# Side-chain preferences of a minibinder against late embryogenesis abundant protein D-34

The target is late embryogenesis abundant protein D-34, from rosids.

Target sequence: MVKYNCYKPKTEIICSGSSEDVVGQYYQDVGRSDSQGDVDITIGEALQATALTSGEKPVEWSDAAAIHEAEVRATGRKTIMPDGITAAAQSAATRNARTTRDEDKTKLGEVLSNASTKLASDKGATRGDAESVMSVEKRDDPNFTTHPAGVATSIAAAVRLNRRQRPG

Starting binder sequence: SKIERLYRKLRRMMRREARKMSRRNRRRFLRIFREMMEKAEDPEEDPYFRVIMKFIKFARILLRFLNQ

All structures and effects described here come from computation, not from experiment.

## 1. K57Q

Each design is compared with the reference, the best binder so far, which is initially the starting sequence. Consider K57Q, in the binder's third helix, where the lysine rests against target L161 and near the like-charged R164. Relative to the reference, predicted affinity is essentially neither raised nor lowered.

The glutamine keeps the L161 contact in a shifted pose. Removing the positive charge brings no evident benefit, so the repulsion probably costs little. The swap is not kept.

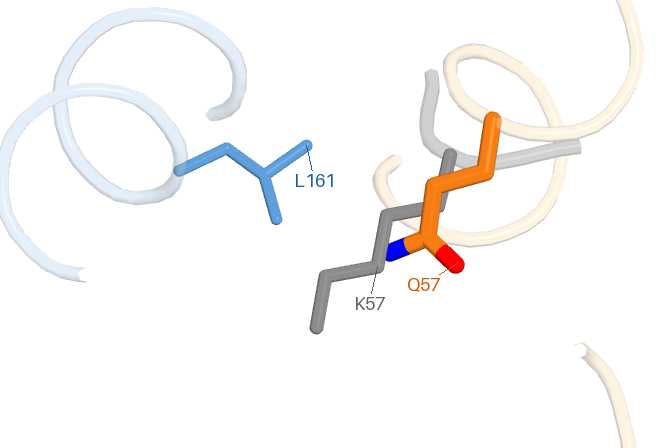
K57Q beside target L161, with the old side chain in gray, the new one in orange and the target residue in blue. Only one of the repeated predictions is pictured each time, with dashes for its possible hydrogen bonds; only those that persist from model to model count as bonds in the text.

## 2. M53L/F55Q

In the binder's third helix, M53 lies against target A157, R160 and L161, while F55 covers target L52 and T53. If the binder takes on M53L/F55Q, its engagement with the target will likely be impaired.

No reliable bound structure emerges. Replacing an aromatic ring with a polar amide may weaken the contact with the target's leucine, but either swap could be responsible, and neither is retained.

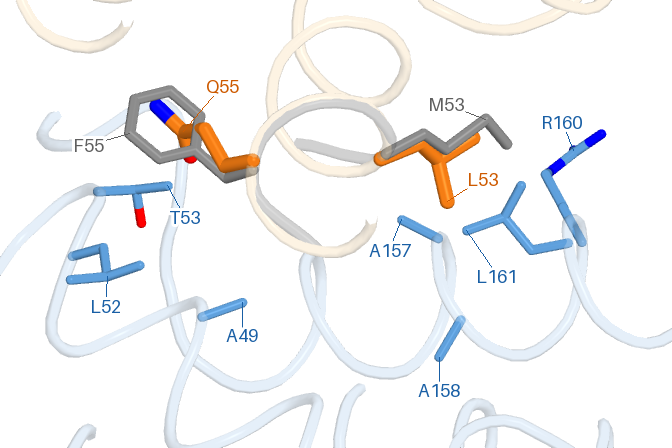
M53L/F55Q laid onto the reference pose, with target L52, T53, A157, R160 and L161.

## 3. K9R/E45I

Binder K9, in the first helix, hydrogen-bonds to the backbone of target L52 and pairs with target E56. The binder's loop residue E45 leans on target R160 and forms a salt bridge with it. The predicted binding verdict for K9R/E45I is much worsened.

The variant cannot be placed with confidence. Isoleucine offers R160 no negative charge, and the bulkier arginine may fit poorly at position 9, though the two effects cannot be separated. The reference stands.

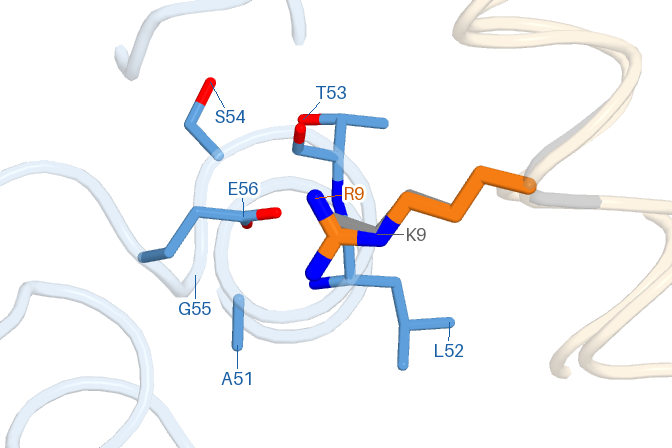
K9R laid onto the reference pose, near target L52, T53 and E56.

## 4. L6V

L6, in the binder's first helix, sits against target T53. The L6V swap seems to hurt predicted binding severely.

The new contacts are uncertain. Valine has a shorter reach than leucine and is less favorable in a helix, so it may both fall short of the target and loosen the binder. Leucine stays.

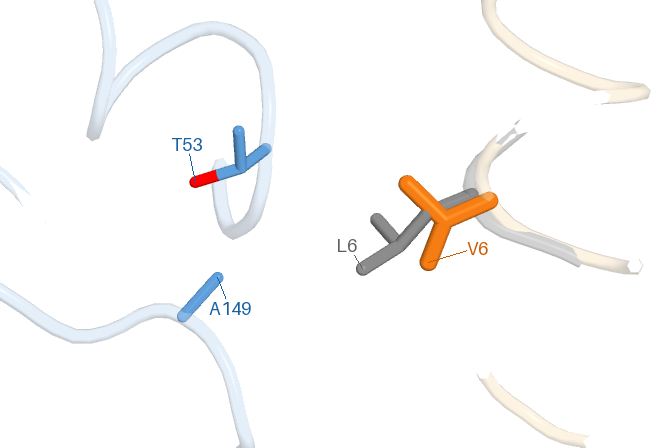
L6V superimposed on the reference pose, with target T53 and A149.

## 5. K2Y

Near the start of the first helix, binder K2 touches P148 in a target loop. For the K2Y variant, we would expect binding to be far stronger than the reference's.

The tyrosine meets target H147 as well as P148, and the pose shifts, parting binder I56 from target A49. Aromatic rings stack well against proline and histidine, which plausibly explains the gain. This design becomes the reference.

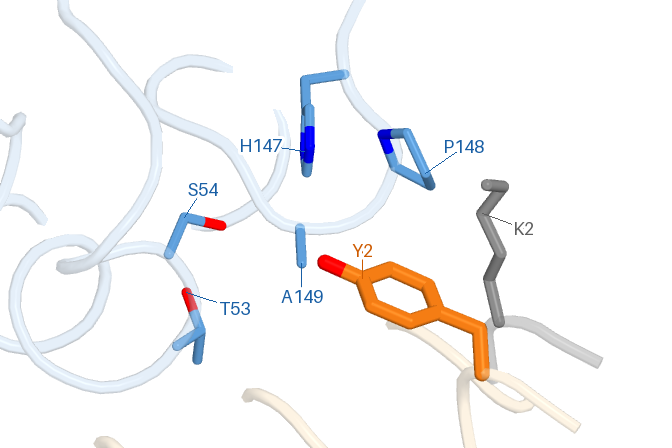
K2Y with target H147, P148, A149, T53 and S54.

## 6. M53Y/R60N

Binder M53 now contacts target R160 and L161. Further along the third helix, R60 hydrogen-bonds to the backbone of target V39 and D40, lies along I41 and forms a salt bridge with target E45. Modeling suggests that, upon M53Y/R60N, the binder loses much of its affinity.

No dependable pose is found. Asparagine is neutral and probably too short to reproduce the arginine's network, while tyrosine may crowd the target helix. Both swaps are dropped.

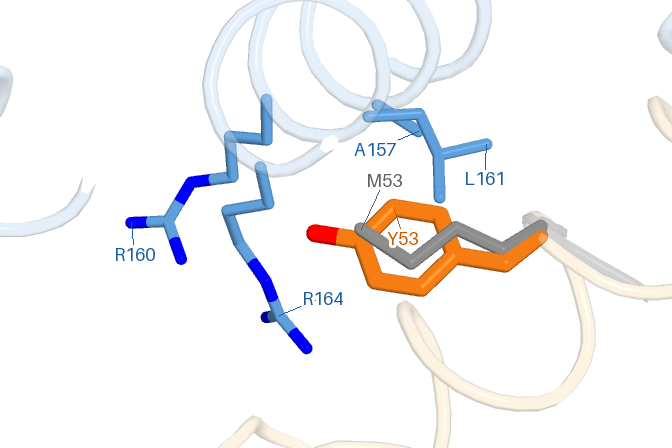
M53Y with target A157, R160, L161 and R164.

## 7. F49N

Consider F49N, early in the binder's third helix, where the ring spans target T153, A156, A157 and R160. Relative to the reference, predicted affinity is sharply lowered.

In a shifted pose, the asparagine only grazes R160. This patch of methyl groups and an arginine's aliphatic stem appears to need nonpolar cover, which a small amide cannot supply. The reference is unchanged.

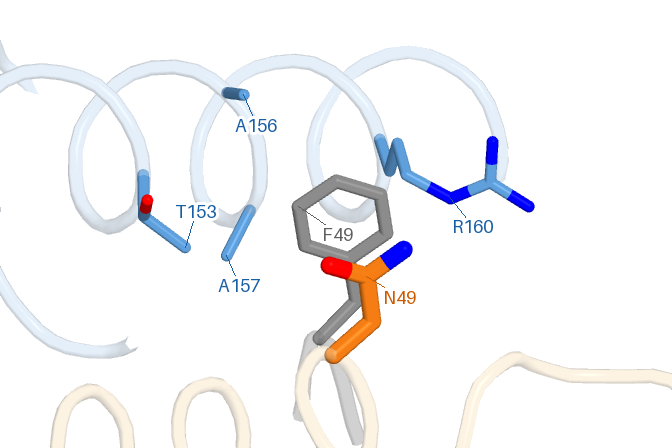
F49N facing target T153, A156, A157 and R160.

## 8. R64E

R64, late in the binder's third helix, makes only glancing contact with target Q36. If the binder takes on R64E, its engagement is predicted to be greatly impaired.

The bound arrangement is uncertain, and so light a contact does not explain the loss. One possibility is that glutamate is unwelcome near an acidic stretch of the target that includes D34 and D40. Arginine is retained.

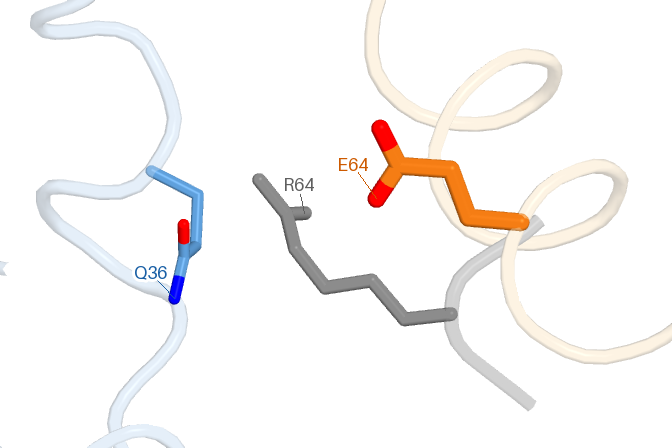
R64E laid onto the reference pose, beside target Q36.

## 9. K9R/F49W

In the reference, binder K9 hydrogen-bonds to the backbone of target T53, and F49 covers target T153, A156, A157 and R160. The computed verdict on K9R/F49W is that binding is greatly worsened.

The arginine bonds to the backbone of target L52 instead, and the tryptophan keeps all of the phenylalanine's partners. As the pose shifts, binder Y48 gains contacts, but Y2 leaves target H147 and I52 leaves target S154. Added bulk may displace the binder, although neither swap can be blamed alone. Neither is kept.

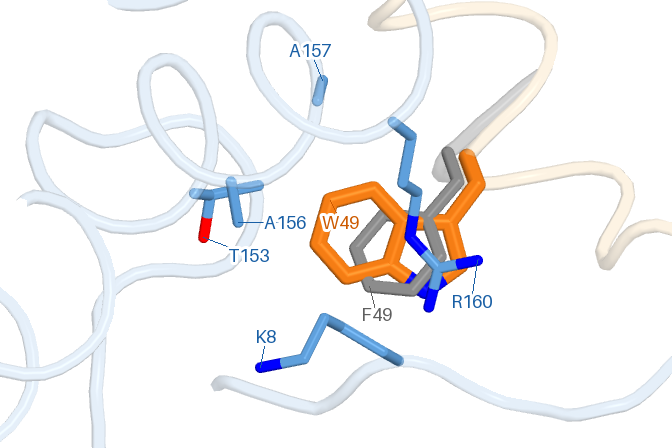
F49W with target T153, A156, A157 and R160, the old binder laid onto the new pose.

## 10. R28N

R28, in the binder's second helix, has no lasting contact with the target. The R28N swap seems to hurt modeled binding.

The asparagine finds no partner either, yet the pose moves: binder Y2 loses target H147, and I56 regains target A49. The effect is presumably indirect, perhaps reflecting asparagine's low helix propensity. The swap is set aside.

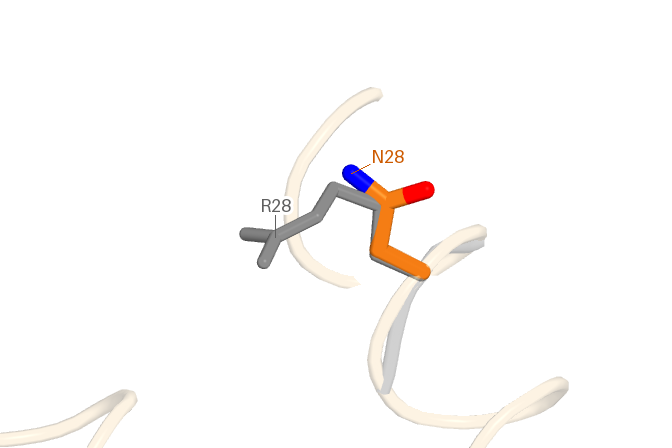
R28N, with the old binder laid onto the new pose and no target residue near enough to draw.

## 11. F55Y/R60L

Binder F55 rests on target L52 and T53, while R60 ties the third helix to target V39, D40, I41 and E45. For the F55Y/R60L variant, we would expect binding to be far weaker than the reference's.

The binder adopts a different pose. The tyrosine keeps only T53, and the leucine settles among target I41, A49, A157, A158 and L161. These nonpolar contacts apparently fail to make up for the lost hydrogen bonds, salt bridge and L52 contact. The pair is discarded.

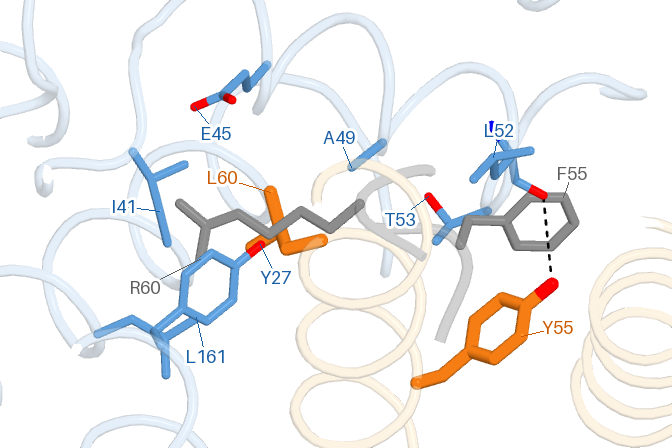
F55Y/R60L among target I41, E45, A49, L52, T53 and L161.

## 12. I32N/I52W

Binder I32, in the second helix, makes no steady target contact, whereas I52, in the third, nestles among target A149, T153, S154 and A157. Modeling suggests that, upon I32N/I52W, the binder suffers a large loss of affinity.

No trustworthy complex results. Tryptophan may be too large for this close approach, and asparagine may disturb the binder's own hydrophobic packing. The reference remains in place.

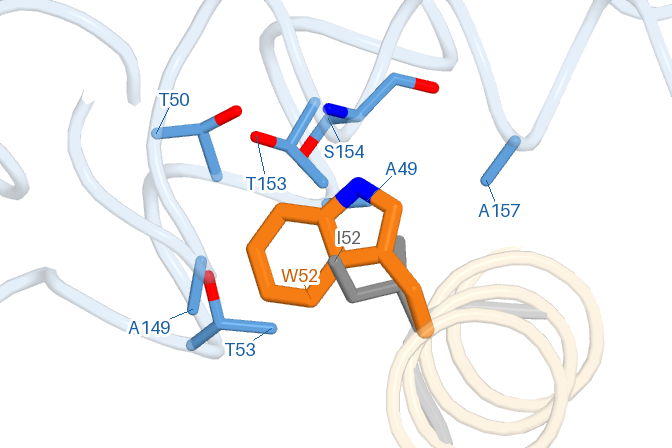
I52W laid onto the reference pose, among target T53, A149, T153, S154 and A157.

## 13. E41N

Consider E41N, in a binder loop, where the glutamate forms a salt bridge with target R164. Computed affinity is neither appreciably raised nor lowered.

The asparagine has no stable target partner, while binder Y2 picks up target A149 in a shifted pose. The salt bridge may be worth little, as is common for ion pairs exposed to water. The swap is not carried forward.

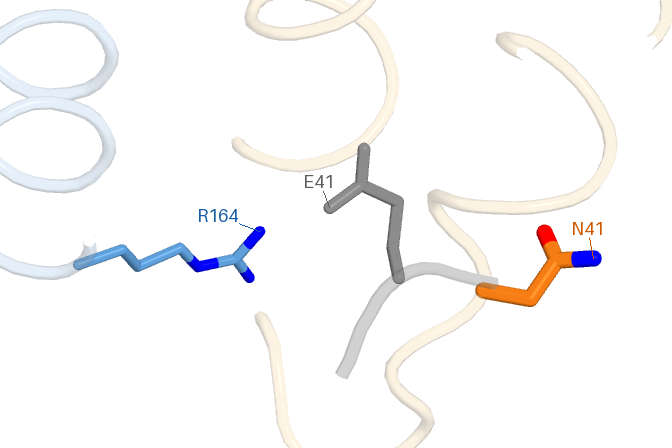
E41N beside target R164.

## 14. I52N

Binder I52 fills the space beside target A149, T153, S154 and A157. If the binder takes on I52N alone, its engagement with the target is expected to be badly impaired.

The asparagine trades that packing for a hydrogen bond to the backbone of target P148. Binder Y2 also loses target H147, and L6 loses target T53. The amide seems to suit this site poorly, favoring a shifted pose that loosens the first helix's hold. It is not adopted.

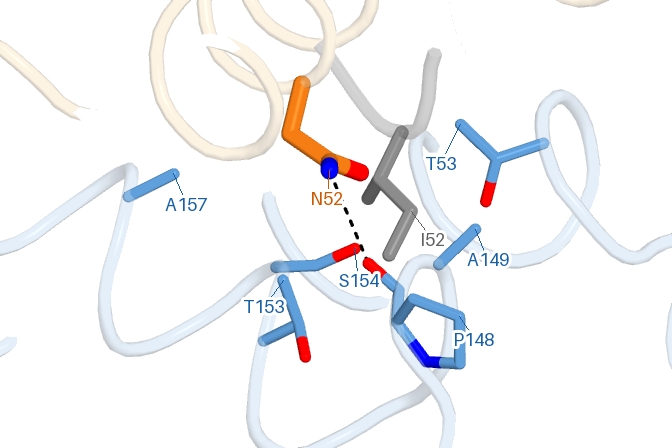
I52N with target P148, A149, T153, S154 and A157.

## 15. F55V

The ring of binder F55 lies over L52 and T53 on a target helix. For F55V, the predicted binding verdict is worsened.

Valine keeps both partners and adds target A49, but the pose shifts. Binder Y2 leaves target P148 and bonds to the backbone of target T53, which K9 releases. The smaller side chain may maintain its contacts only at the expense of the fit elsewhere. Phenylalanine stays.

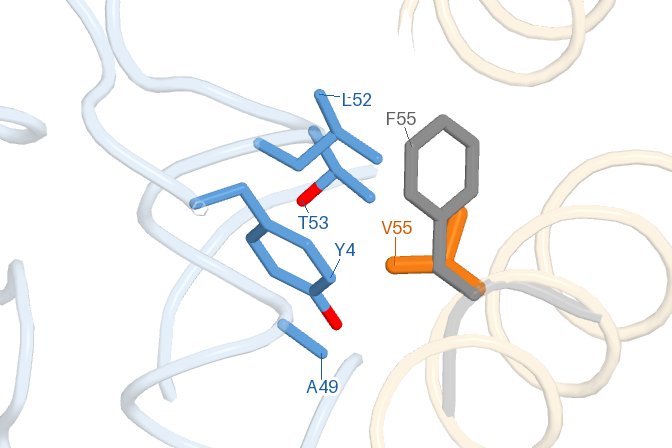
F55V with target A49, L52 and T53, the old binder laid onto the new pose.

## 16. F58N

F58, in the binder's third helix, presses against target L52. The F58N swap seems to hurt predicted binding heavily.

The variant has no well-defined placement. A small polar residue would probably leave the target's leucine less covered, and might also weaken the binder's helix. The swap is rejected.

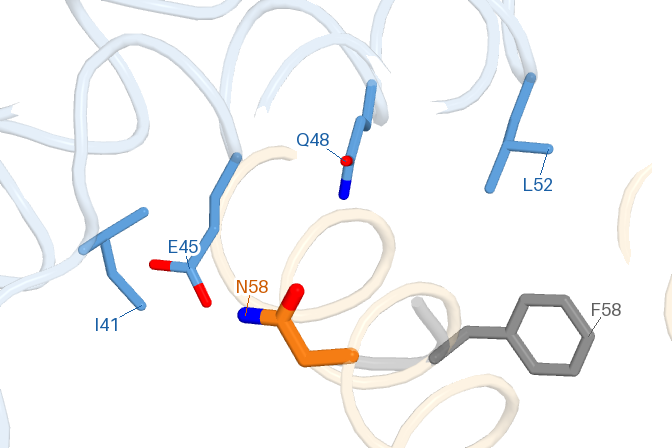
F58N laid onto the reference pose, with target I41, E45, Q48 and L52.

## 17. I52T/A59R

Binder I52 contacts target A149, T153, S154 and A157, while A59, two turns along the helix, just brushes target L52. For the I52T/A59R variant, we would expect binding to be stronger than the reference's.

Threonine keeps target S154 and A157, and arginine reaches target Q48 and L52. In the shifted pose, target A157 meets binder M53 in place of F49. Threonine's branched shape may preserve the isoleucine's fit where asparagine does not, while the long arginine adds contact surface. Neither can be credited alone, and both enter the new reference alongside K2Y.

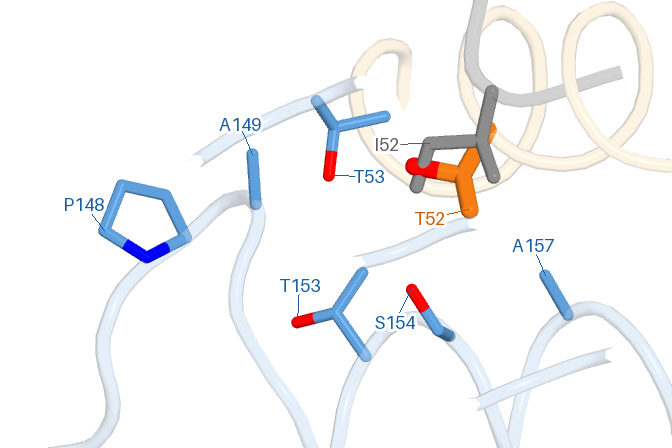
I52T among target A149, T153, S154 and A157.

## 18. F49I

Binder F49 now touches target T153, A156 and R160. Modeling suggests that, upon F49I, the binder gains affinity for the target.

Isoleucine covers target A156, A157 and R160. With the accompanying shift, binder M53 regains target R160 and I56 regains target A49, although Y2 loses target H147 and A149, and R59 loses target L52. A more compact side chain that is still hydrophobic may let the third helix seat better. The swap is kept.

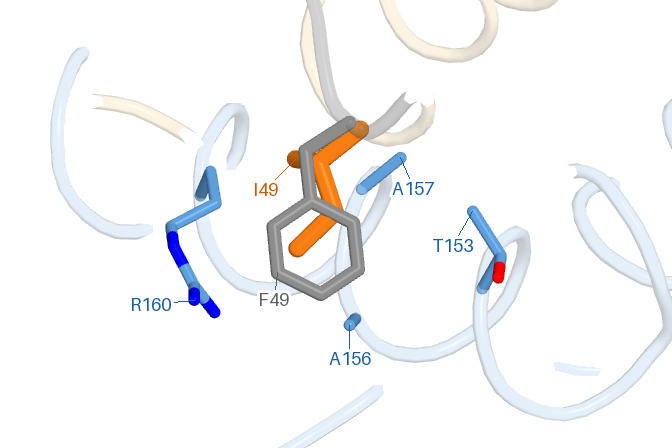
F49I facing target T153, A156, A157 and R160.

## What the target favors

The best design overall carries K2Y/F49I/I52T/A59R. It is predicted to bind far better than the starting sequence, and its interface is modeled with confidence.

Final binder sequence: SYIERLYRKLRRMMRREARKMSRRNRRRFLRIFREMMEKAEDPEEDPYIRVTMKFIKFRRILLRFLNQ

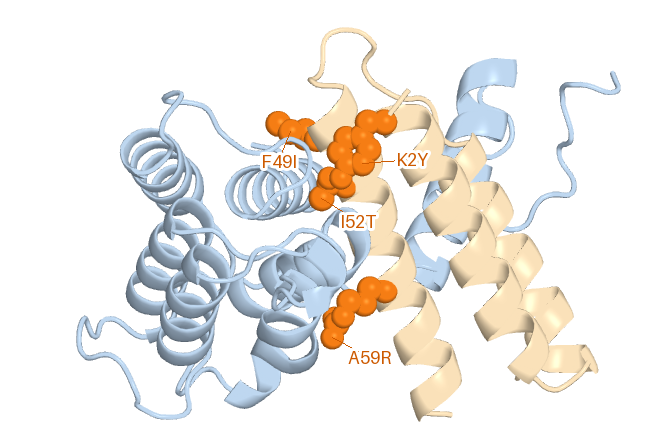
The whole final complex, with the target in pale blue, the binder in pale orange and side chains that differ from the start as orange spheres.

The predictions favor a binder whose third helix lays nonpolar side chains across two target helices, one bearing L52 and T53 and the other A157 and L161. Binder position 49 does best with a moderately sized hydrophobic residue, and positions 55 and 58 with phenylalanine. Position 52 suits a compact, β-branched side chain, with threonine tested only alongside R59. Binder M53 and I56 complete this face, though neither is varied alone.

At the edges, the models favor tyrosine at binder position 2 against target P148, and leucine at position 6 against target T53. They also support keeping binder R64, as well as R60 for the target's backbone and E45 side chain, binder E45 for target R160, and K9 for the backbone near target L52. The evidence for those last three comes only from paired swaps.

The predictions argue against asparagine at binder positions 49, 52 and 58, valine at 6 or 55, glutamate at 64 and, less certainly, tryptophan at 49 or 52. Removing the charge at 41 or 57 makes little computed difference, whereas the loss with R28N suggests that even a position without steady target contact cannot be assumed free to change.